Interviewer: The target is a TetR family transcriptional regulator C-terminal domain-containing protein from Streptosporangiales.

Target sequence: MPVAEVAELAARLVHAELREDRRRTLARYELALEATRRPELRALYDARGRHFRRTAVALLAAAGSNDPERHGDRLVAFAEGLMFYALAGAGAEPGLDDLRTAVRDFLNGVLR

Starting nanobody sequence: EVQLVESGGGLVQAGGSLRLSCVASGITVEDSNLAWYRQPPGNERDWVATIYERITVYADSVKGRFTVSRDNAKNTLYLQMNSLEPEDTATYYCWDMYNRIWGQGTLVTVSS

Predicted complex (target, then binder):
Amino acid sequence: MPVAEVAELAARLVHAELREDRRRTLARYELALEATRRPELRALYDARGRHFRRTAVALLAAAGSNDPERHGDRLVAFAEGLMFYALAGAGAEPGLDDLRTAVRDFLNGVLR
Amino acid sequence: EVQLVESGGGLVQAGGSLRLSCVASGITVEDSNLAWYRQPPGNERDWVATIYERITVYADSVKGRFTVSRDNAKNTLYLQMNSLEPEDTATYYCWDMYNRIWGQGTLVTVSS
Repeated sequence: MPVAEVAELAARLVHAELREDRRRTLARYELALEATRRPELRALYDARGRHFRRTAVALLAAAGSNDPERHGDRLVAFAEGLMFYALAGAGAEPGLDDLRTAVRDFLNGVLR
Repeated sequence: EVQLVESGGGLVQAGGSLRLSCVASGITVEDSNLAWYRQPPGNERDWVATIYERITVYADSVKGRFTVSRDNAKNTLYLQMNSLEPEDTATYYCWDMYNRIWGQGTLVTVSS
């Protein structure tokens, strides 16, 4: 899968999390915080986190990464940082073109 | 185990349309990263499209002509191919990116 198409897919997924799926994304962050205090919620939160990581790893492998596990995990962390900064932090909400640029810059950095 | 079975291939005239099906078992199409690839006679497999959740990305050569969709009740992924060209002649494969499982393929022949 071409790197540009990986970037497009990831950018659109993050954009949807900020727009169409905004309420679900906010609920996910609330669950994350509760899971740090309530061990019974930990397995539920981790199951969803595993899904995102598995997808990111598969995308990095498809893009030709030499370390898809590590690069996929970093992609998730990068995307979560962008979303949290926009939704709960001090950041303005990025547009789709801003997300395309950010994800492309990230991928160019890890796929060298 | 995980199994993907493609169908709907055949002979079609240039300008025509076909819909390919990929019936899945052992996975849920709704929750999976699935892709369409194609292998022209005597060539390597080329990426066609990938679907994840509500986001679909397409190779430039098929944009505007091919559409991916799901039927979650039938656990089936579709590829609607319109405005077919002789260059679209290939064996089409469904691929589970996560489990790295290929279907058997279905042959599409586009005559001029």

All structures and binding effects discussed here are computed predictions, not experimental measurements.

What does lysine in place of the binder's Arg54 do?

Designer: This CDR2 arginine forms a salt bridge with the target's Asp21. The variant is predicted to bind worse than the starting design, which remains our template. Its position on the target is uncertain. Lysine keeps the charge, so arginine's reach or forked tip may matter.

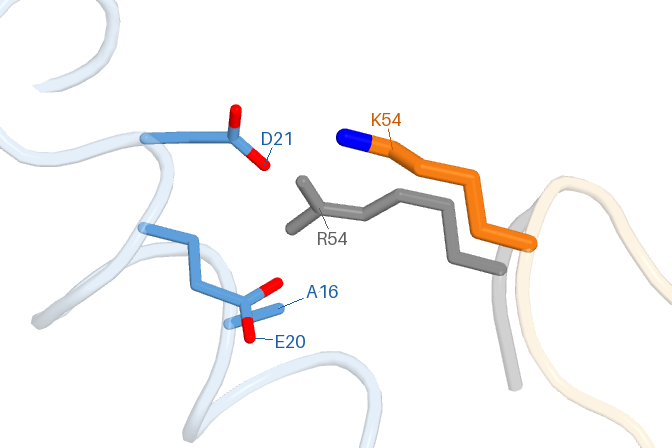
Lysine in place of Arg54, with the old side chain gray, the new one orange, and target Ala16, Glu20 and Asp21 blue. Here and below, any dashes link polar atoms that lie close in one sampled model; the discussion ignores those that don't recur across predictions.

Interviewer: And isoleucine in place of Met97, in CDR3?

Designer: The methionine rests against the target's Ala58. Computed binding goes down, and no reliable binding arrangement emerges. A stiff, branched side chain perhaps cannot settle where flexible methionine does.

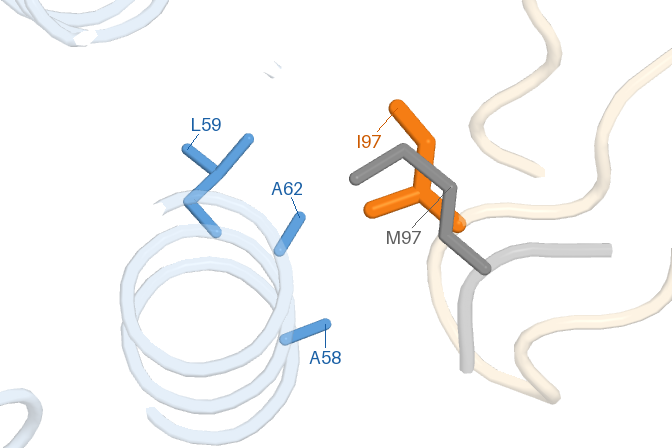
Isoleucine in place of Met97, with target Ala58, Leu59 and Ala62.

Interviewer: What about histidine in place of Tyr98, next door?

Designer: The tyrosine lies against the target's own Arg54. This variant is predicted to bind worse, and its contacts are unclear. A smaller, more polar ring may cover that helix less well.

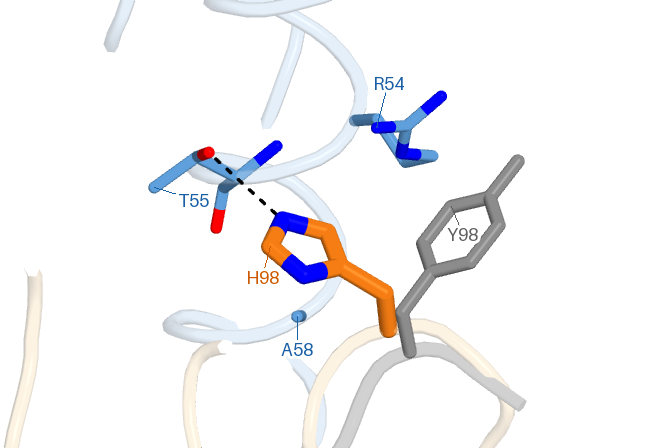
Histidine in place of Tyr98, with target Arg54, Thr55 and Ala58.

Interviewer: How does tryptophan in place of Tyr52 fare in CDR2?

Designer: The tyrosine meets the target's Leu13, His51 and Thr55, with a hydrogen bond to His51. Computed binding drops. The nanobody cannot be placed with confidence, possibly because the double ring is too bulky.

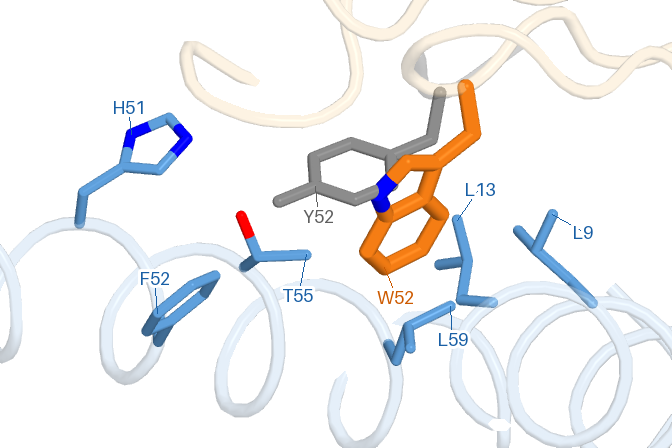
Tryptophan in place of Tyr52, with target residues including Leu13, His51 and Thr55.

Interviewer: What about phenylalanine in place of the binder's Tyr98?

Designer: This removes the hydroxyl from the ring beside the target's Arg54. The variant is predicted to bind better and becomes the template. Phenylalanine keeps that contact and also settles against the target's Thr55 and Ala58. Without a polar group to accommodate, the ring probably fits more closely against their methyl groups.

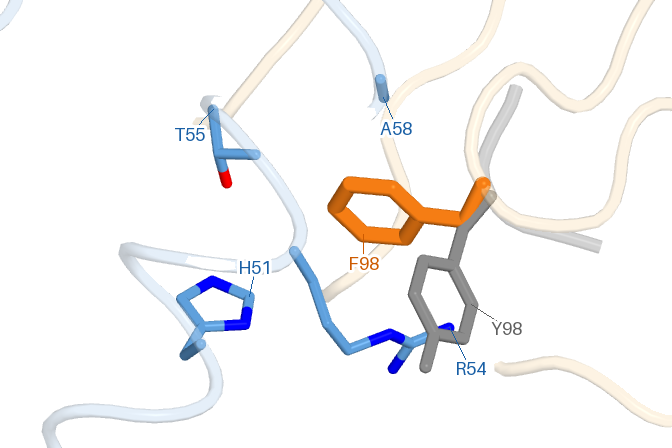
Phenylalanine in place of Tyr98, with target His51, Arg54, Thr55 and Ala58.

Interviewer: On that template, what does isoleucine in place of Met97 do?

Designer: The methionine still contacts the target's Ala58. Computed binding falls sharply, with no dependable placement. A loss on both templates suggests that being hydrophobic is not enough here, and that shape counts too.

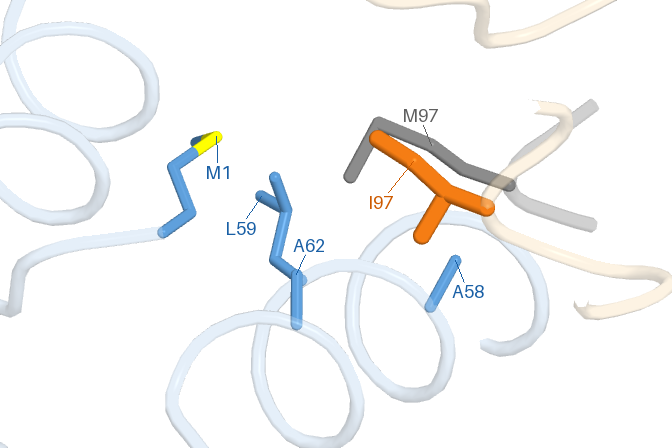
Isoleucine in place of Met97, with target Met1, Ala58, Leu59 and Ala62.

Interviewer: And tryptophan in place of Tyr52 on this template?

Designer: Here the tyrosine sits against the target's Leu13 and Thr55 and hydrogen-bonds to His51 and Thr55. The variant is predicted to bind far worse. Its arrangement is again unsettled, and crowding remains a plausible cause.

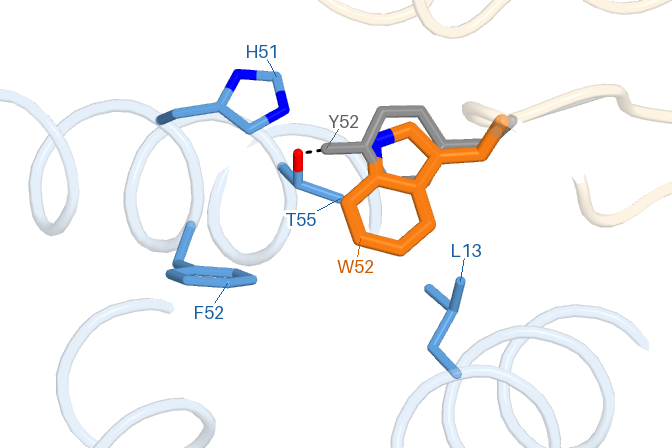
Tryptophan in place of Tyr52, with target Leu13, His51, Phe52 and Thr55.

Interviewer: What happens with serine in place of Thr50, in CDR2?

Designer: The threonine contacts the target's Met1. Computed binding goes down steeply, leaving no trustworthy picture of the complex. Serine keeps the hydroxyl but lacks the methyl group, which may be what fits against the methionine.

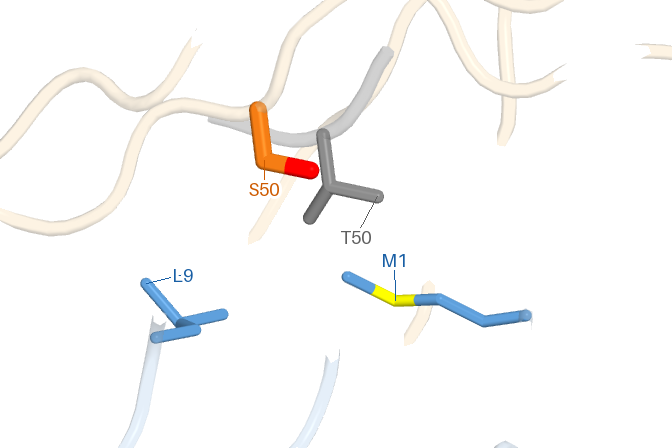
Serine in place of Thr50, with target Met1 and Leu9.

Interviewer: And leucine in place of that same Thr50?

Designer: The contact with the target's Met1 is again at stake. This variant is predicted to bind much worse, and where it sits is uncertain. With both smaller and larger side chains losing, the position seems to suit threonine's compact, branched shape.

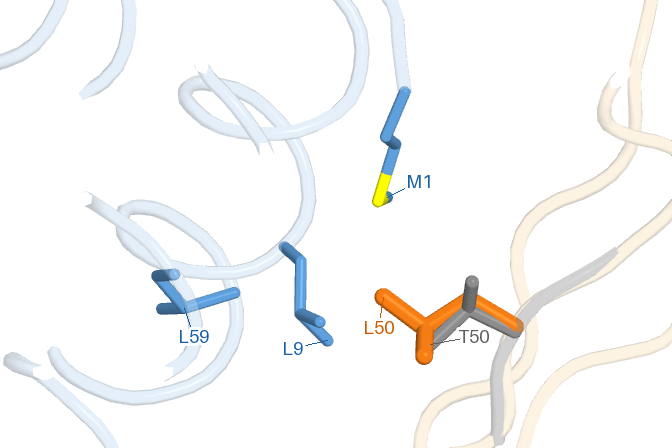
Leucine in place of Thr50, laid onto the template's pose, with target Met1, Leu9 and Leu59.

Interviewer: In CDR3, what about asparagine in place of Arg100?

Designer: The arginine only grazes the target's Ala61 and Pro68. Computed binding goes far down, and no clear binding arrangement appears. Such light contacts do not explain so large a loss.

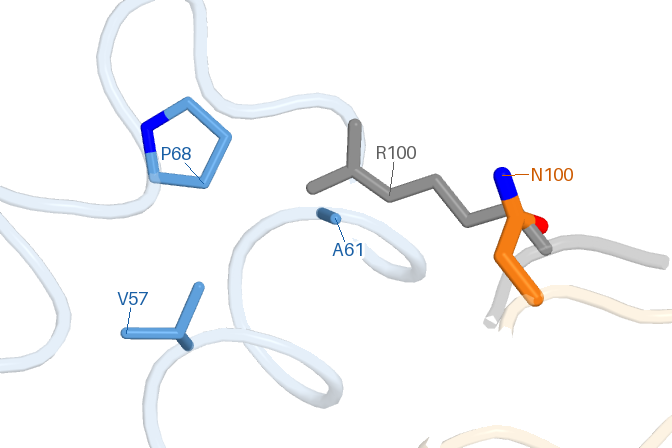
Asparagine in place of Arg100, with target Val57, Ala61 and Pro68.

Interviewer: How does tyrosine in place of the binder's Arg100 do?

Designer: It replaces the same glancing contacts with the target's Ala61 and Pro68. The variant is predicted to bind worse. The ring does rest against Ala61, but that apparently fails to make up for whatever arginine supplies.

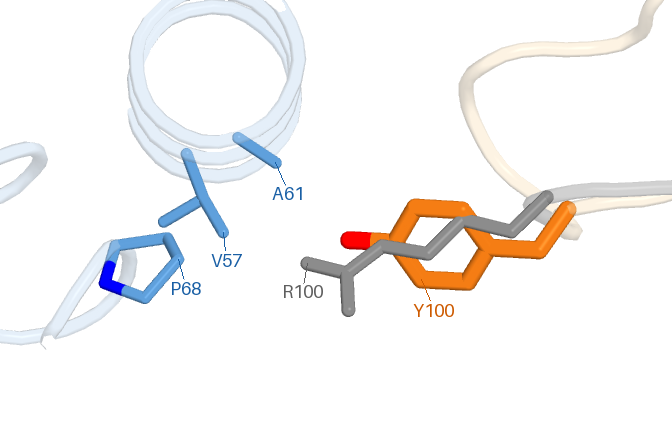
Tyrosine in place of Arg100, with target Val57, Ala61 and Pro68.

Interviewer: And histidine in place of that Arg100?

Designer: Again the starting point is an arginine skimming the target's Ala61 and Pro68. Computed binding drops heavily, and the new contacts cannot be trusted. Histidine, like asparagine, is shorter, polar and mostly uncharged, so reach or charge might matter.

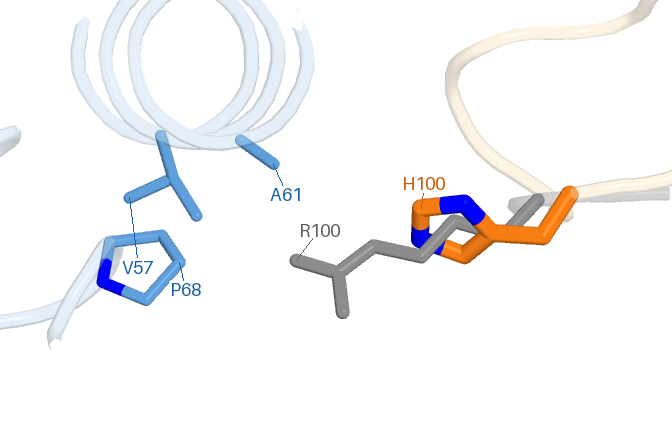
Histidine in place of Arg100, with target Val57, Ala61 and Pro68.

Interviewer: What does asparagine in place of the binder's Arg54 do?

Designer: That arginine pairs with the target's Asp21. The variant is predicted to bind far worse and has no well-defined position. Short, neutral asparagine cannot form a salt bridge. Taken with the lysine result, this suggests that both charge and geometry count.

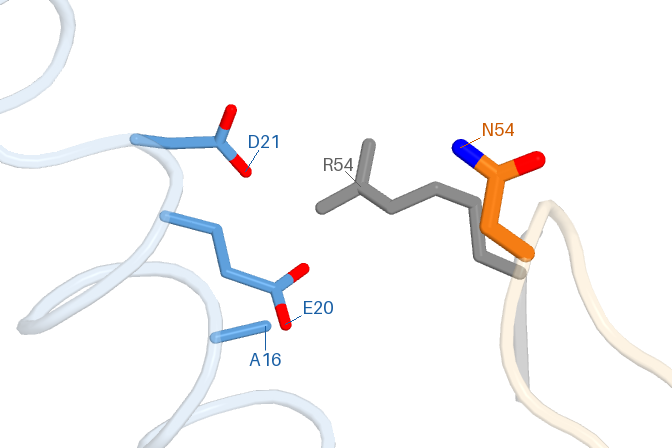
Asparagine in place of Arg54, with target Ala16, Glu20 and Asp21.

Interviewer: What about leucine in place of Asn33, in CDR1?

Designer: The asparagine just brushes the target's Ala58 and Leu59. Computed binding goes up greatly, and this variant, carrying Leu33 and Phe98, becomes the template. The leucine lightly touches the target's Leu9, Thr55, Ala58 and Leu59, while the binder's Met97 loses its close contact with Ala58. Those contacts alone hardly explain so large a gain. The patch is mostly nonpolar, so the benefit may come from no longer burying an amide that would rather hydrogen-bond with water.

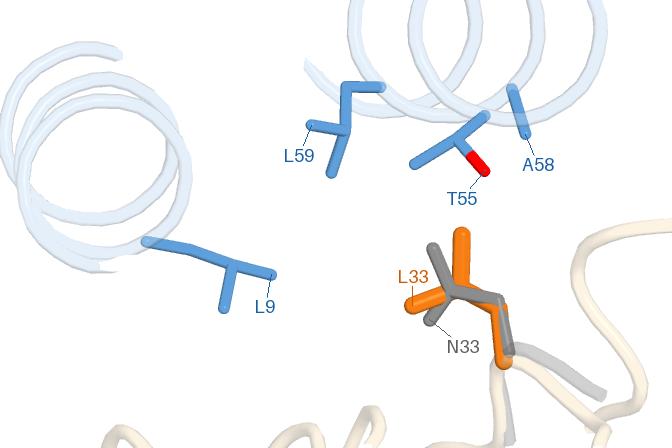
Leucine in place of Asn33, with target Leu9, Thr55, Ala58 and Leu59.

Interviewer: What happens with tryptophan in place of the binder's Arg100?

Designer: On this template, the arginine makes only faint contact with the target's Ala61. The variant is predicted to bind worse. Tryptophan lies more closely against Ala61, so covering that alanine again seems to offer too little in exchange for arginine.

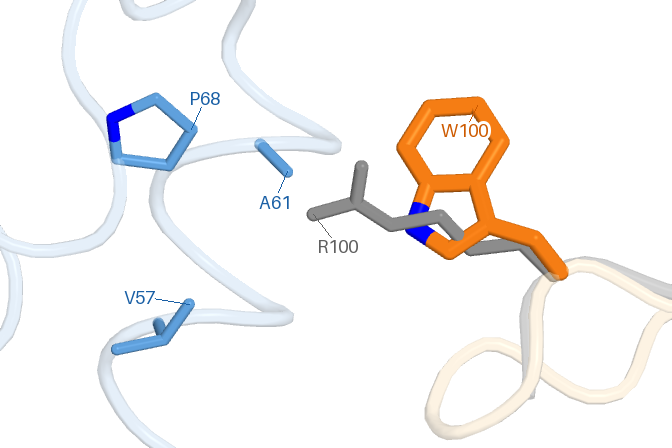
Tryptophan in place of Arg100, with target Val57, Ala61 and Pro68.

Interviewer: And phenylalanine in place of the binder's Leu33?

Designer: The leucine sits loosely by the target's Leu9, Thr55, Ala58 and Leu59. Computed binding is about the same, so the template keeps leucine. The ring makes fuller contact with those same residues, which suggests that nonpolar character matters more here than extra bulk.

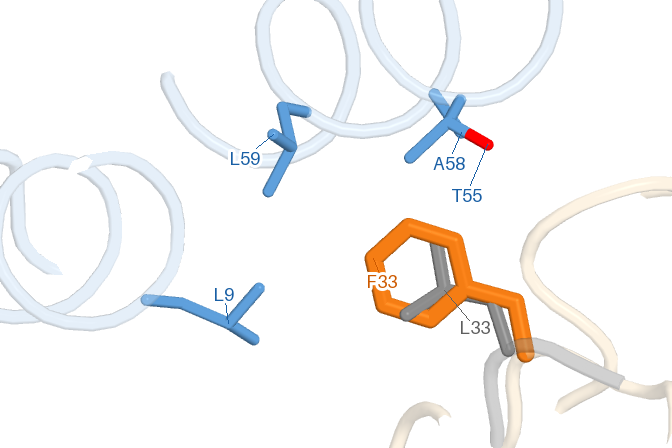
Phenylalanine in place of Leu33, with target Leu9, Thr55, Ala58 and Leu59.

Interviewer: How does leucine in place of the binder's Tyr52 fare?

Designer: The tyrosine now contacts the target's Leu13 and Thr55, hydrogen-bonding to the latter. The variant is predicted to bind about as well, and the swap is not carried forward. Leucine retains only the Leu13 contact. Elsewhere, the binder's Phe98 gains contact with the target's His51, and the binder's Glu53 comes near the target's Asp21, which is also negative. The hydrogen bond appears dispensable, though these shifts may offset one another.

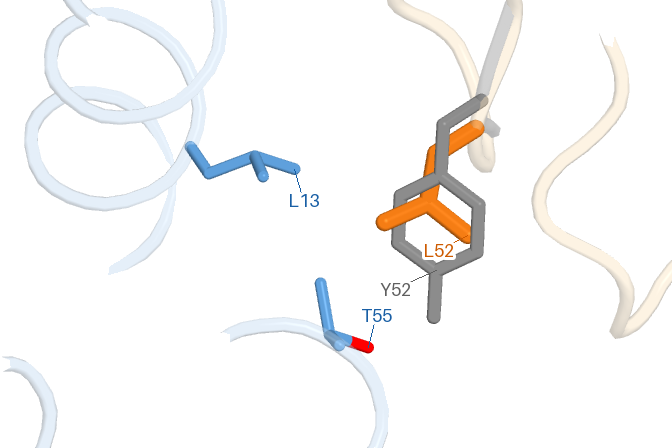
Leucine in place of Tyr52, with target Leu13 and Thr55.

Interviewer: What about asparagine in place of Tyr58, in CDR2?

Designer: The tyrosine scarcely reaches the target's Glu5. Computed binding holds roughly steady, and the template stays as it is. Asparagine has similarly slight contact with Glu5, so the ring probably contributes little.

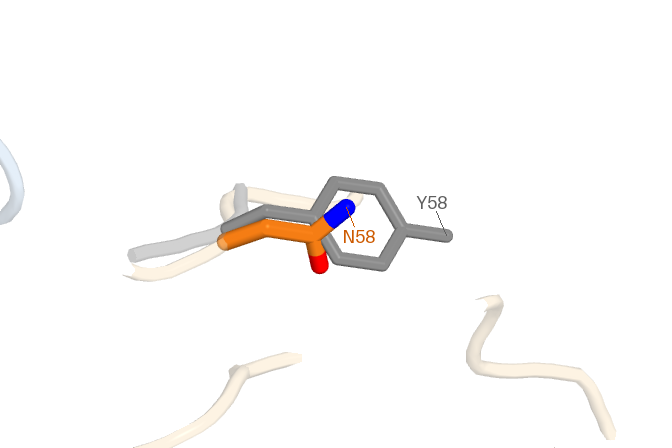
Asparagine in place of Tyr58, with no target residue close enough to be drawn.

Interviewer: And tyrosine in place of Arg100 on the present template?

Designer: The arginine just grazes the target's Ala61. Computed binding is essentially unchanged, and arginine stays. Tyrosine brushes the target's Val57, Ala58 and Ala61. The same swap is a loss before Leu33 arrives, so its effect seems to depend on the surrounding interface, though the contacts do not show why.

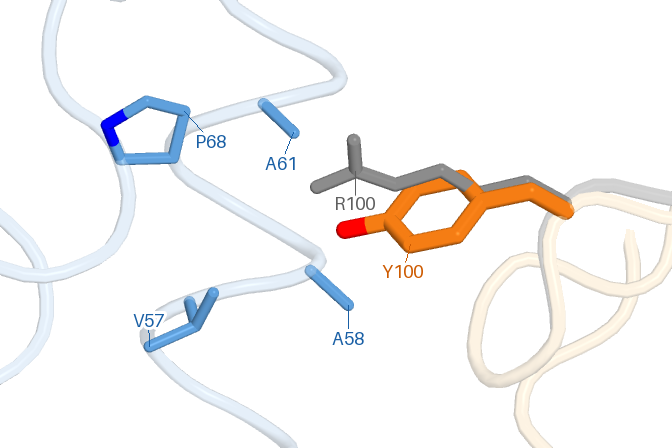
Tyrosine in place of Arg100, with target Val57, Ala58, Ala61 and Pro68.

Interviewer: Which design comes out best overall?

Designer: The one with leucine in place of Asn33 and phenylalanine in place of Tyr98. It is predicted to bind far better than the start, and its interface is modelled with confidence.

Final sequence: EVQLVESGGGLVQAGGSLRLSCVASGITVEDSLLAWYRQPPGNERDWVATIYERITVYADSVKGRFTVSRDNAKNTLYLQMNSLEPEDTATYYCWDMFNRIWGQGTLVTVSS

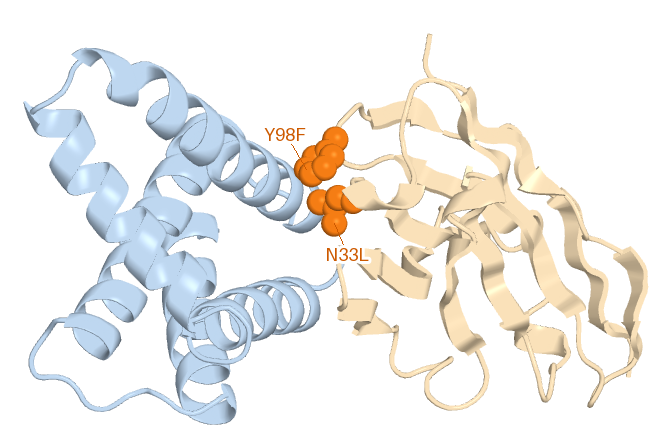
The whole final complex, with the target pale blue, the binder pale orange, and the binder's Leu33 and Phe98 side chains as orange spheres.

Interviewer: What does this target want from a binder?

Designer: The predictions favor nonpolar side chains facing the helical surface around the target's Leu9, Thr55, Ala58 and Leu59. That means leucine or phenylalanine at binder position 33, and phenylalanine over tyrosine or histidine at 98.

In CDR2, they favor arginine at 54 for the salt bridge to the target's Asp21, threonine at 50 against its Met1, and tyrosine or leucine at 52 against its Leu13.

Other binder residues share the modelled interface, though no swap tests them. Ile55 meets the target's Leu9, Arg12 and Leu13, Thr56 makes a backbone hydrogen bond with its Arg12, and Val57 lies against its Glu8 and Leu9. In the framework, Trp47 covers the target's Met1, Pro2 and Glu5, while Asp60 remains near the like-charged Glu5.

On the binder, the predictions argue against tryptophan at 52, serine or leucine at 50, lysine or asparagine at 54, and isoleucine at 97. At 100, nothing tried beats arginine, and asparagine and histidine fare worst. Closer contact alone does not raise computed binding: the gains come with removing polar groups that face the target's largely nonpolar patch.